Designing a minibinder for a surface-adhesin protein E-like domain

A helix lying across a β-sheet has to cover nonpolar side chains without stranding the polar groups among them away from water. This site poses that problem: its strands mix valine, leucine and aromatic rings with glutamine and threonine, bordered by loops and a helix. The target is a surface-adhesin protein E-like domain-containing protein from Betaproteobacteria, and the binder has 63 residues and three helices.

Target sequence: MTRLLRCLPLVLFCHAASAQWEMLGRNEDLRLFVDRGTVQRDGDVATLWQLVDYTSAQWVGAMTVMSVHQRVEYDCAARRTRTVAGAAYSEQMGRGRQVFTEKVANPEWVAIPAGGTGEALWKIACGAQ

Starting binder: DDEDKALFFLKIIITTYYAMVTLGKDDDESDEEAKKEVLEEMLKAYGNSDPRIKRVLEQMLSQ

All structures and outcomes here come from computation, not from experiment. Each trial makes its replacements in the running best, initially the starting binder, and is compared with it.

Trial 1 sets F8→I + T16→L against the running best: predicted binding is about equivalent. Both positions lie in the binder's first helix. Isoleucine keeps the ring's contacts with target V60 and F100 and adds M63. Leucine cannot make threonine's hydrogen bond to target Q70, but rests against Q70 and V72. New nonpolar contact may offset the lost bond. Neither replacement is kept.

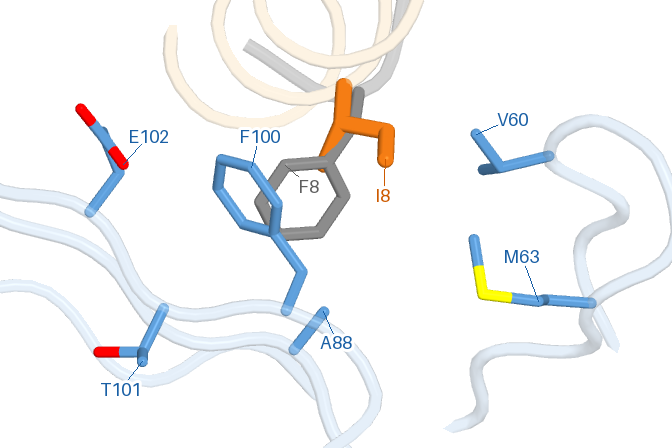
F8→I, with the old side chain in gray, the new one in orange, and target residues including V60, M63 and F100 in blue. Here and below, any dashes link polar atoms that lie close in one sampled model; a bond that most other predictions lack is treated as absent in the text.

In trial 2, with L23→K + E41→R, the binder's predicted affinity falls. L23, in the loop after the first helix, lies against target G25, R26, N27, L30 and L32, and its backbone hydrogen-bonds to T117. Lysine gives up nearly all of this, perhaps because its charge prefers water. Arginine in the second helix reaches target P113, but the pair is dropped.

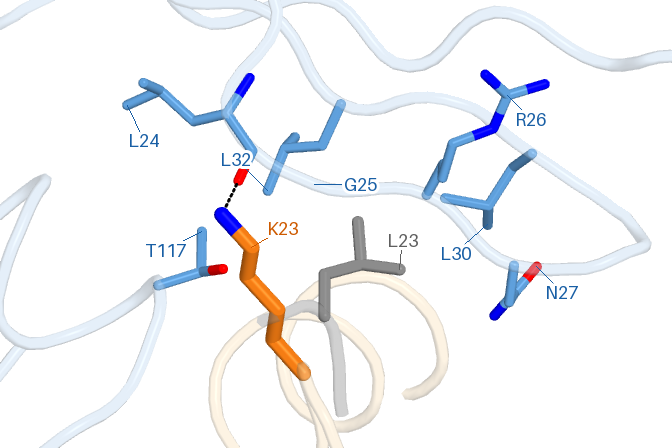
L23→K beside target G25, R26, L30, L32 and T117.

In trial 3, introducing F9→W + Y17→W is expected to lower binding. Both first-helix rings touch more of the target: W9 adds target A85 and G86, while W17 spreads over T81 and V110 through P113. However, tyrosine's hydrogen bond to the backbone of target A111 disappears. That loss, or an awkward fit of the larger rings, may outweigh the added surface.

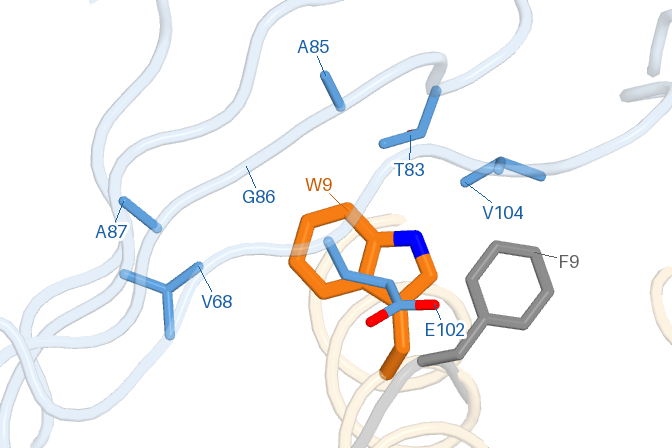
F9→W among target A85, G86, E102 and V104.

In trial 4, the complex with the binder bearing L7→I + L23→I + M42→L is predicted to be tighter than with the running best. Position 7 has no lasting target contact either way. I23 retains target G25, R26 and a backbone bond to T117 but leaves N27, L30 and L32, and L42 in the second helix now only grazes target V110. Although binder F8 gains target Q58 and V65, the contacts do not readily explain the improvement. All three replacements are carried forward.

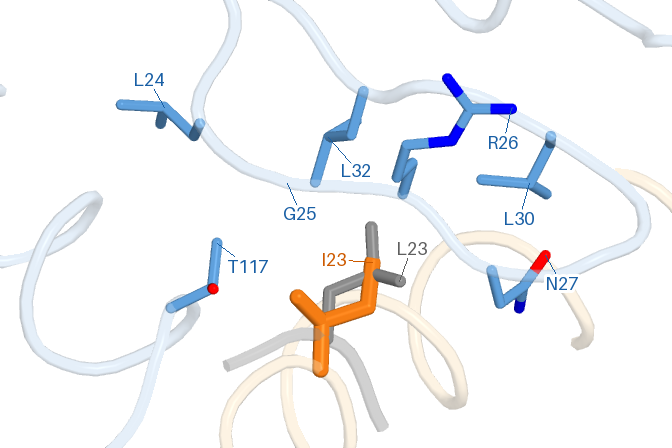
L23→I beside target G25, R26, L32 and T117.

Trial 5, K5→F + I23→P + E41→A + Y46→I, is computed to be strongly affinity-reducing. The binder can no longer be placed reliably, so only the old contacts inform us. K5 lay against target F100, Y46 bonded to the backbone of target E108, and the I23 backbone bonded to target T117. Proline restricts the backbone and lacks an amide hydrogen, so it could disturb that loop, but its share of the damage is unknown.

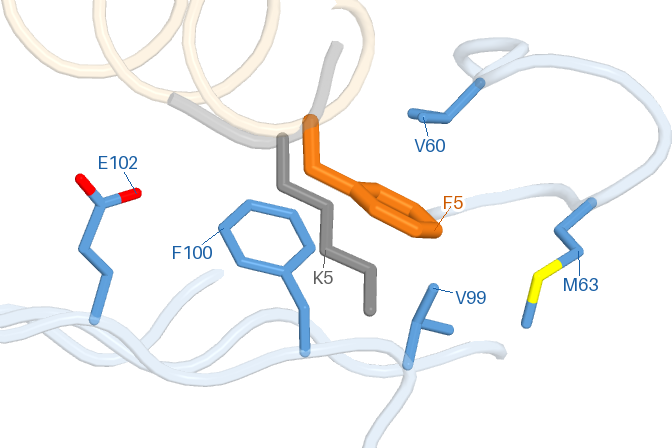
K5→F near target V60, M63 and F100.

In trial 6, the I13→K + A19→E variant, predicted recognition of the target is far poorer, with no dependable bound structure. In the running best, these first-helix residues meet target T83 and L30, respectively. Both replacements put a long, charged side chain where a nonpolar one meets the sheet, and the cost of stripping water from those charges is a plausible cause.

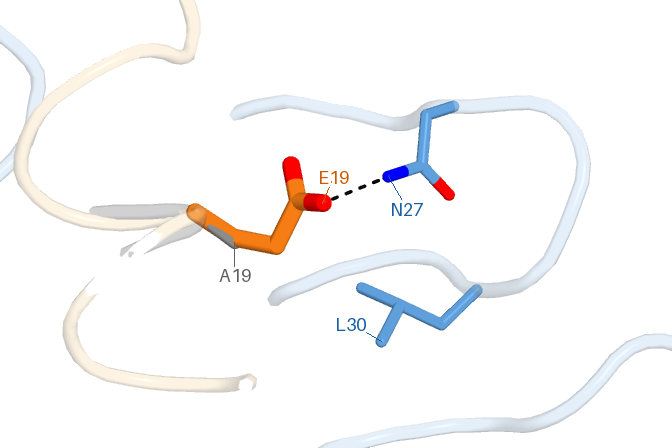
A19→E next to target N27 and L30.

Trial 7 sets F8→H + T16→N + Y17→W + I23→M against the running best: predicted binding is weaker. Histidine only brushes target V60, where phenylalanine covered Q58, V60, V65 and F100. N16 loses the hydrogen bond to target Q70, and W17 the one to target A111. Methionine gains target L32, but the binder shifts and its F9 leaves target T83 and A85. Losses along the helix seem to outweigh the gain in the loop.

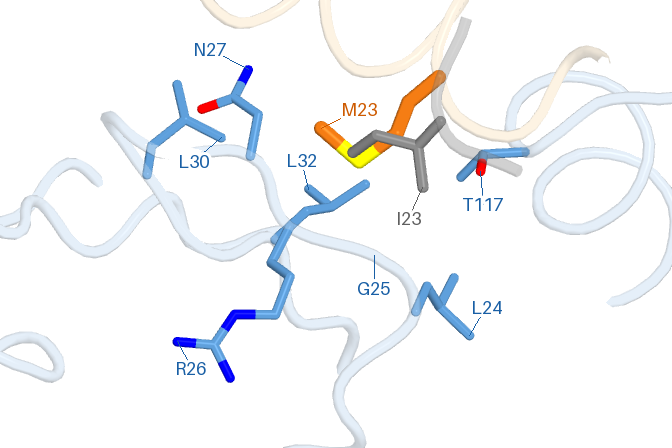
I23→M beside target G25, R26, L32 and T117.

In trial 8, with K5→L + A19→E + E41→M, modelled affinity falls sharply, and the binder's placement becomes uncertain. K5 had contacted target F100, while E41 scarcely reached target A111. A19→E has now accompanied a large loss with different partners, which suggests that a carboxylate is poorly accommodated against target L30.

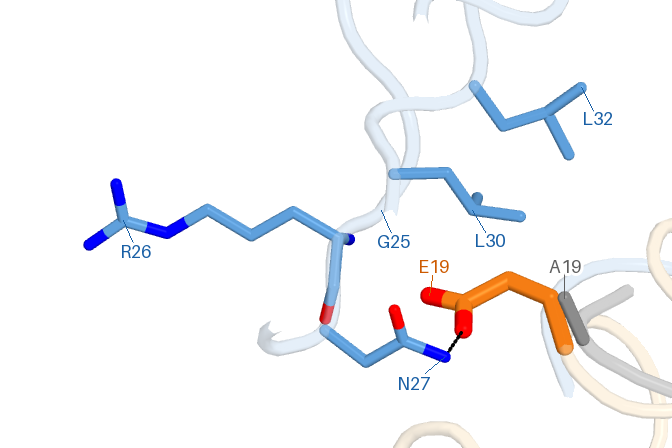
A19→E with target N27, L30 and L32.

In trial 9, introducing K5→Y + A19→R + A45→L + Y46→R is expected to lower binding greatly. No trustworthy arrangement of the complex emerges. A positive charge at binder position 19 fares no better than a negative one, consistent with a need for something small and nonpolar. Removing the Y46 ring from target E108 may also contribute.

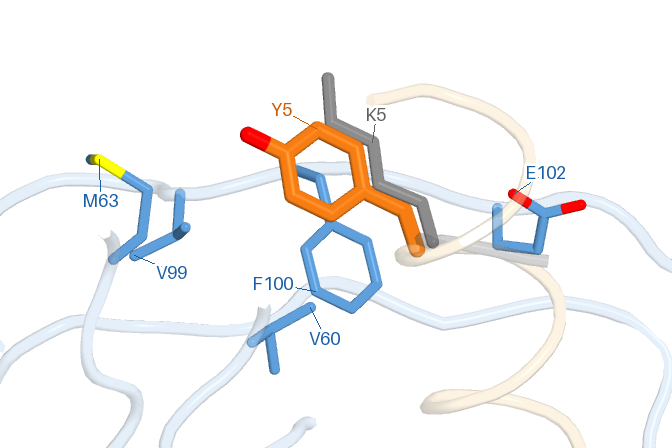
K5→Y near target M63, F100 and E102.

In trial 10, the complex with the binder bearing F9→V + I13→A + Y17→L + A45→Q is predicted to be much looser, and its geometry is unresolved. F9 had spanned target V68, T83, A85, G86, E102 and V104. Binder I13 met target T83, and Y17 supplied both packing and a hydrogen bond. Shrinking all three probably hollows out the helix's binding face.

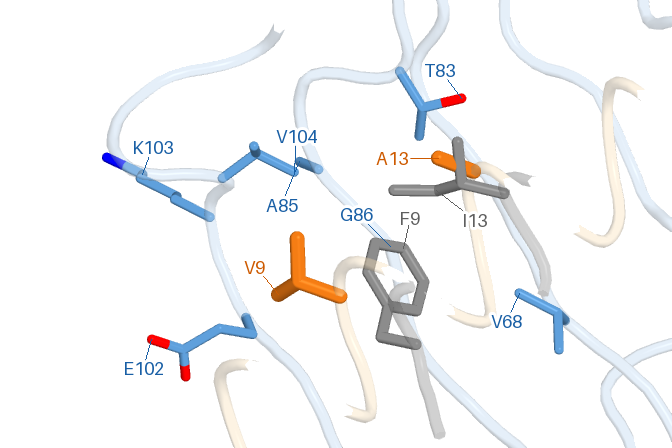
F9→V + I13→A over target V68, T83, A85 and V104.

Trial 11, F9→L + E41→K + L42→I + A45→M, is computed to be affinity-reducing. L9 keeps target E102 and V104 but loses V68, T83, A85 and G86, suggesting that nonpolar character alone cannot replace a broad, flat ring. In the binder's second helix, positions 41 and 42 lose their faint contacts, while M45 settles against target V110 without rescuing the design.

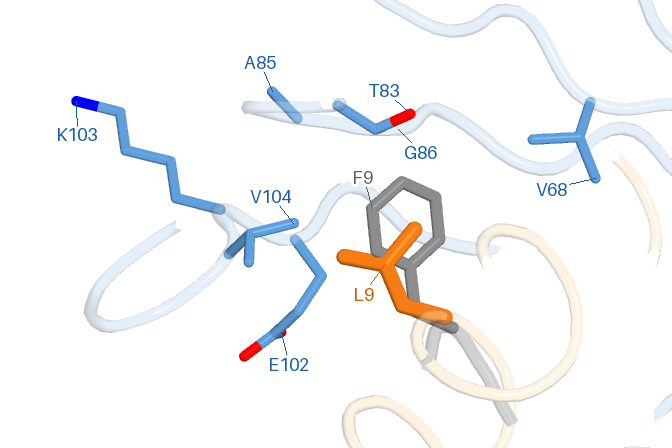
F9→L among target V68, A85, E102 and V104.

In trial 12, the T15→I + Y17→H variant, predicted recognition is poorer. Position 15 only skims target L30 and Y54 with either side chain. H17 keeps target V110 but loses T81 and the packing and hydrogen bond at A111, probably because it cannot reach as far as tyrosine. Binder T16 also loses target V52. The running best remains that of trial 4.

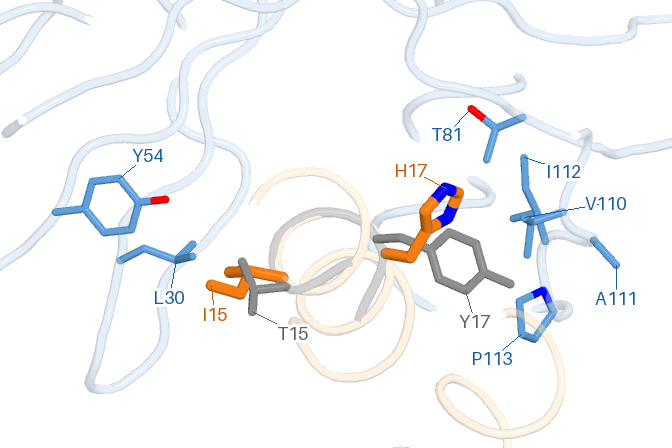
T15→I + Y17→H with target L30, Y54, T81, V110 and A111.

Trial 13 sets K25→L + V56→F against the running best: predicted binding is stronger. Loop residue K25 hardly reached target A114 and G115, and neither L25 nor position 56, in the third helix, holds a target contact. Elsewhere, binder F9 gains target Q70, and Y46 loses its bond to target E108. These changes offer no clear explanation, though an effect on the binder's own fold is possible. Both replacements are kept.

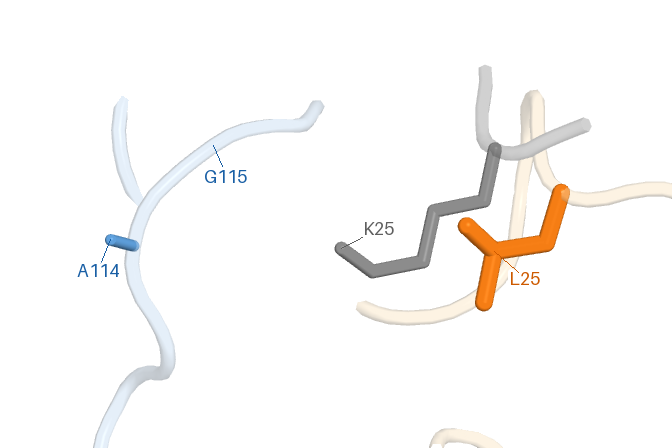
K25→L near target A114 and G115.

In trial 14, with F8→M + F9→Y + Y17→D + L42→M, predicted affinity falls. The binder shifts, and Y9 lies against target V60 and F100, away from the patch around A85, perhaps because its hydroxyl fits poorly there. M8 loses target F100. D17 bonds to target T83 but surrenders tyrosine's packing and its bond to A111. M42 regains target V110, yet the set is discarded.

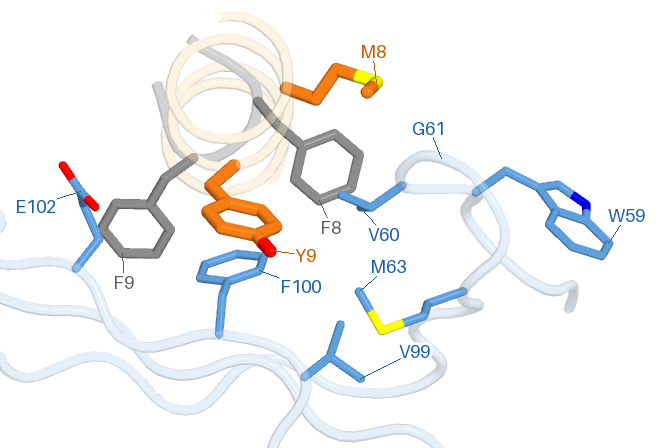
F8→M + F9→Y beside target V60, M63 and F100.

In trial 15, introducing K5→Q + I12→A + I13→V + M20→Q is expected to raise binding. Q5, A12 and V13 keep their respective target partners, F100, V68 and T83. At the end of the first helix, Q20 retains target L121 and the backbone bond to G118, and adds a hydrogen bond to Q50 and a backbone bond to T117. Binder I23 takes over methionine's contact with target L32. Pairing two glutamine amides is an attractive explanation, although no replacement is isolated. All four are carried forward.

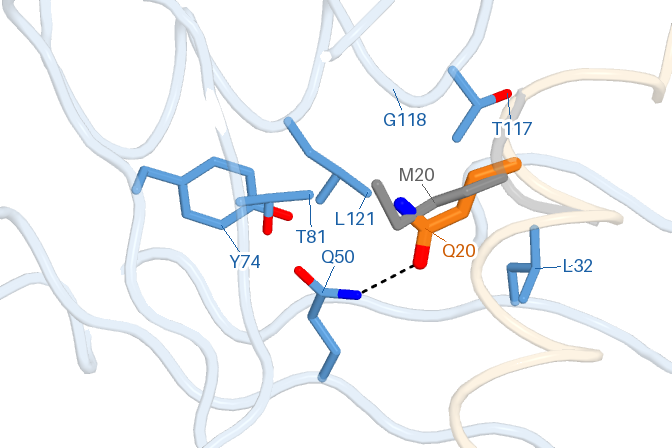
M20→Q among target Q50, T117, G118 and L121.

In trial 16, the complex with the binder bearing D2→K + D4→E is predicted to be about as tight as with the running best. Both sit at the start of the first helix. K2 newly grazes target T101 and E102, and E4 brushes target G61 as well as V60. These charges probably remain mostly in water, and neither replacement is kept.

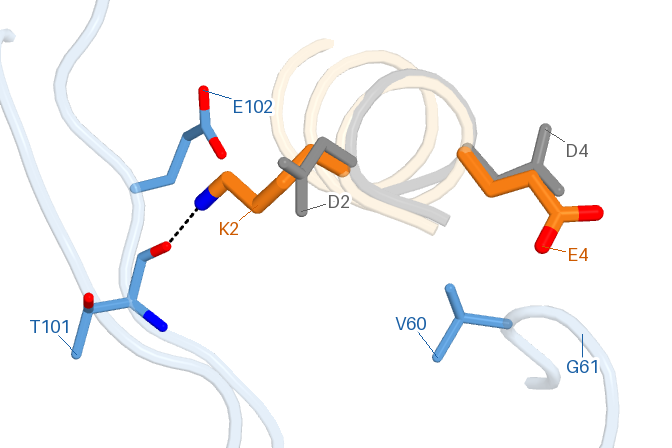
D2→K + D4→E near target V60, G61, T101 and E102.

The overall best combines the replacements of trials 4, 13 and 15. It is predicted to bind far better than the starting binder, and its interface is modelled with confidence.

Final binder: DDEDQAIFFLKAVITTYYAQVTIGLDDDESDEEAKKEVLEELLKAYGNSDPRIKRFLEQMLSQ

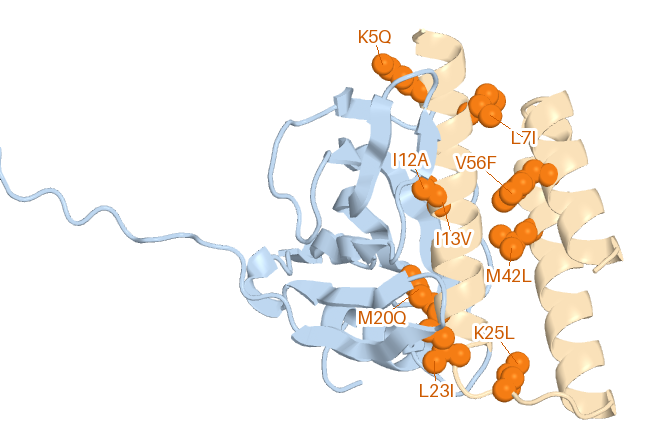
The whole final complex, with the target in pale blue, the binder in pale orange and side chains that differ from the start as orange spheres.

The predictions favor a binder whose first helix carries the interface. They favor phenylalanine at position 8 against target V60 and F100, phenylalanine at 9 across the sheet around target A85 and G86, and tyrosine at 17, reaching the backbone of target A111. Position 8 appears to accept isoleucine, and 16 either threonine or leucine opposite target Q70. Small nonpolar residues suffice at 12 and 13. The preferred design also has alanine at 19 against target L30, glutamine at 20 paired with target Q50, and isoleucine at 23 over target G25, R26 and L32.

The predictions argue most strongly against a large charged residue at binder position 19 and against replacing F9 or Y17, whether with larger or smaller side chains. Lysine at 13 or 23 and proline at 23 also look best avoided. Because every trial combines replacements, each of these preferences remains an inference.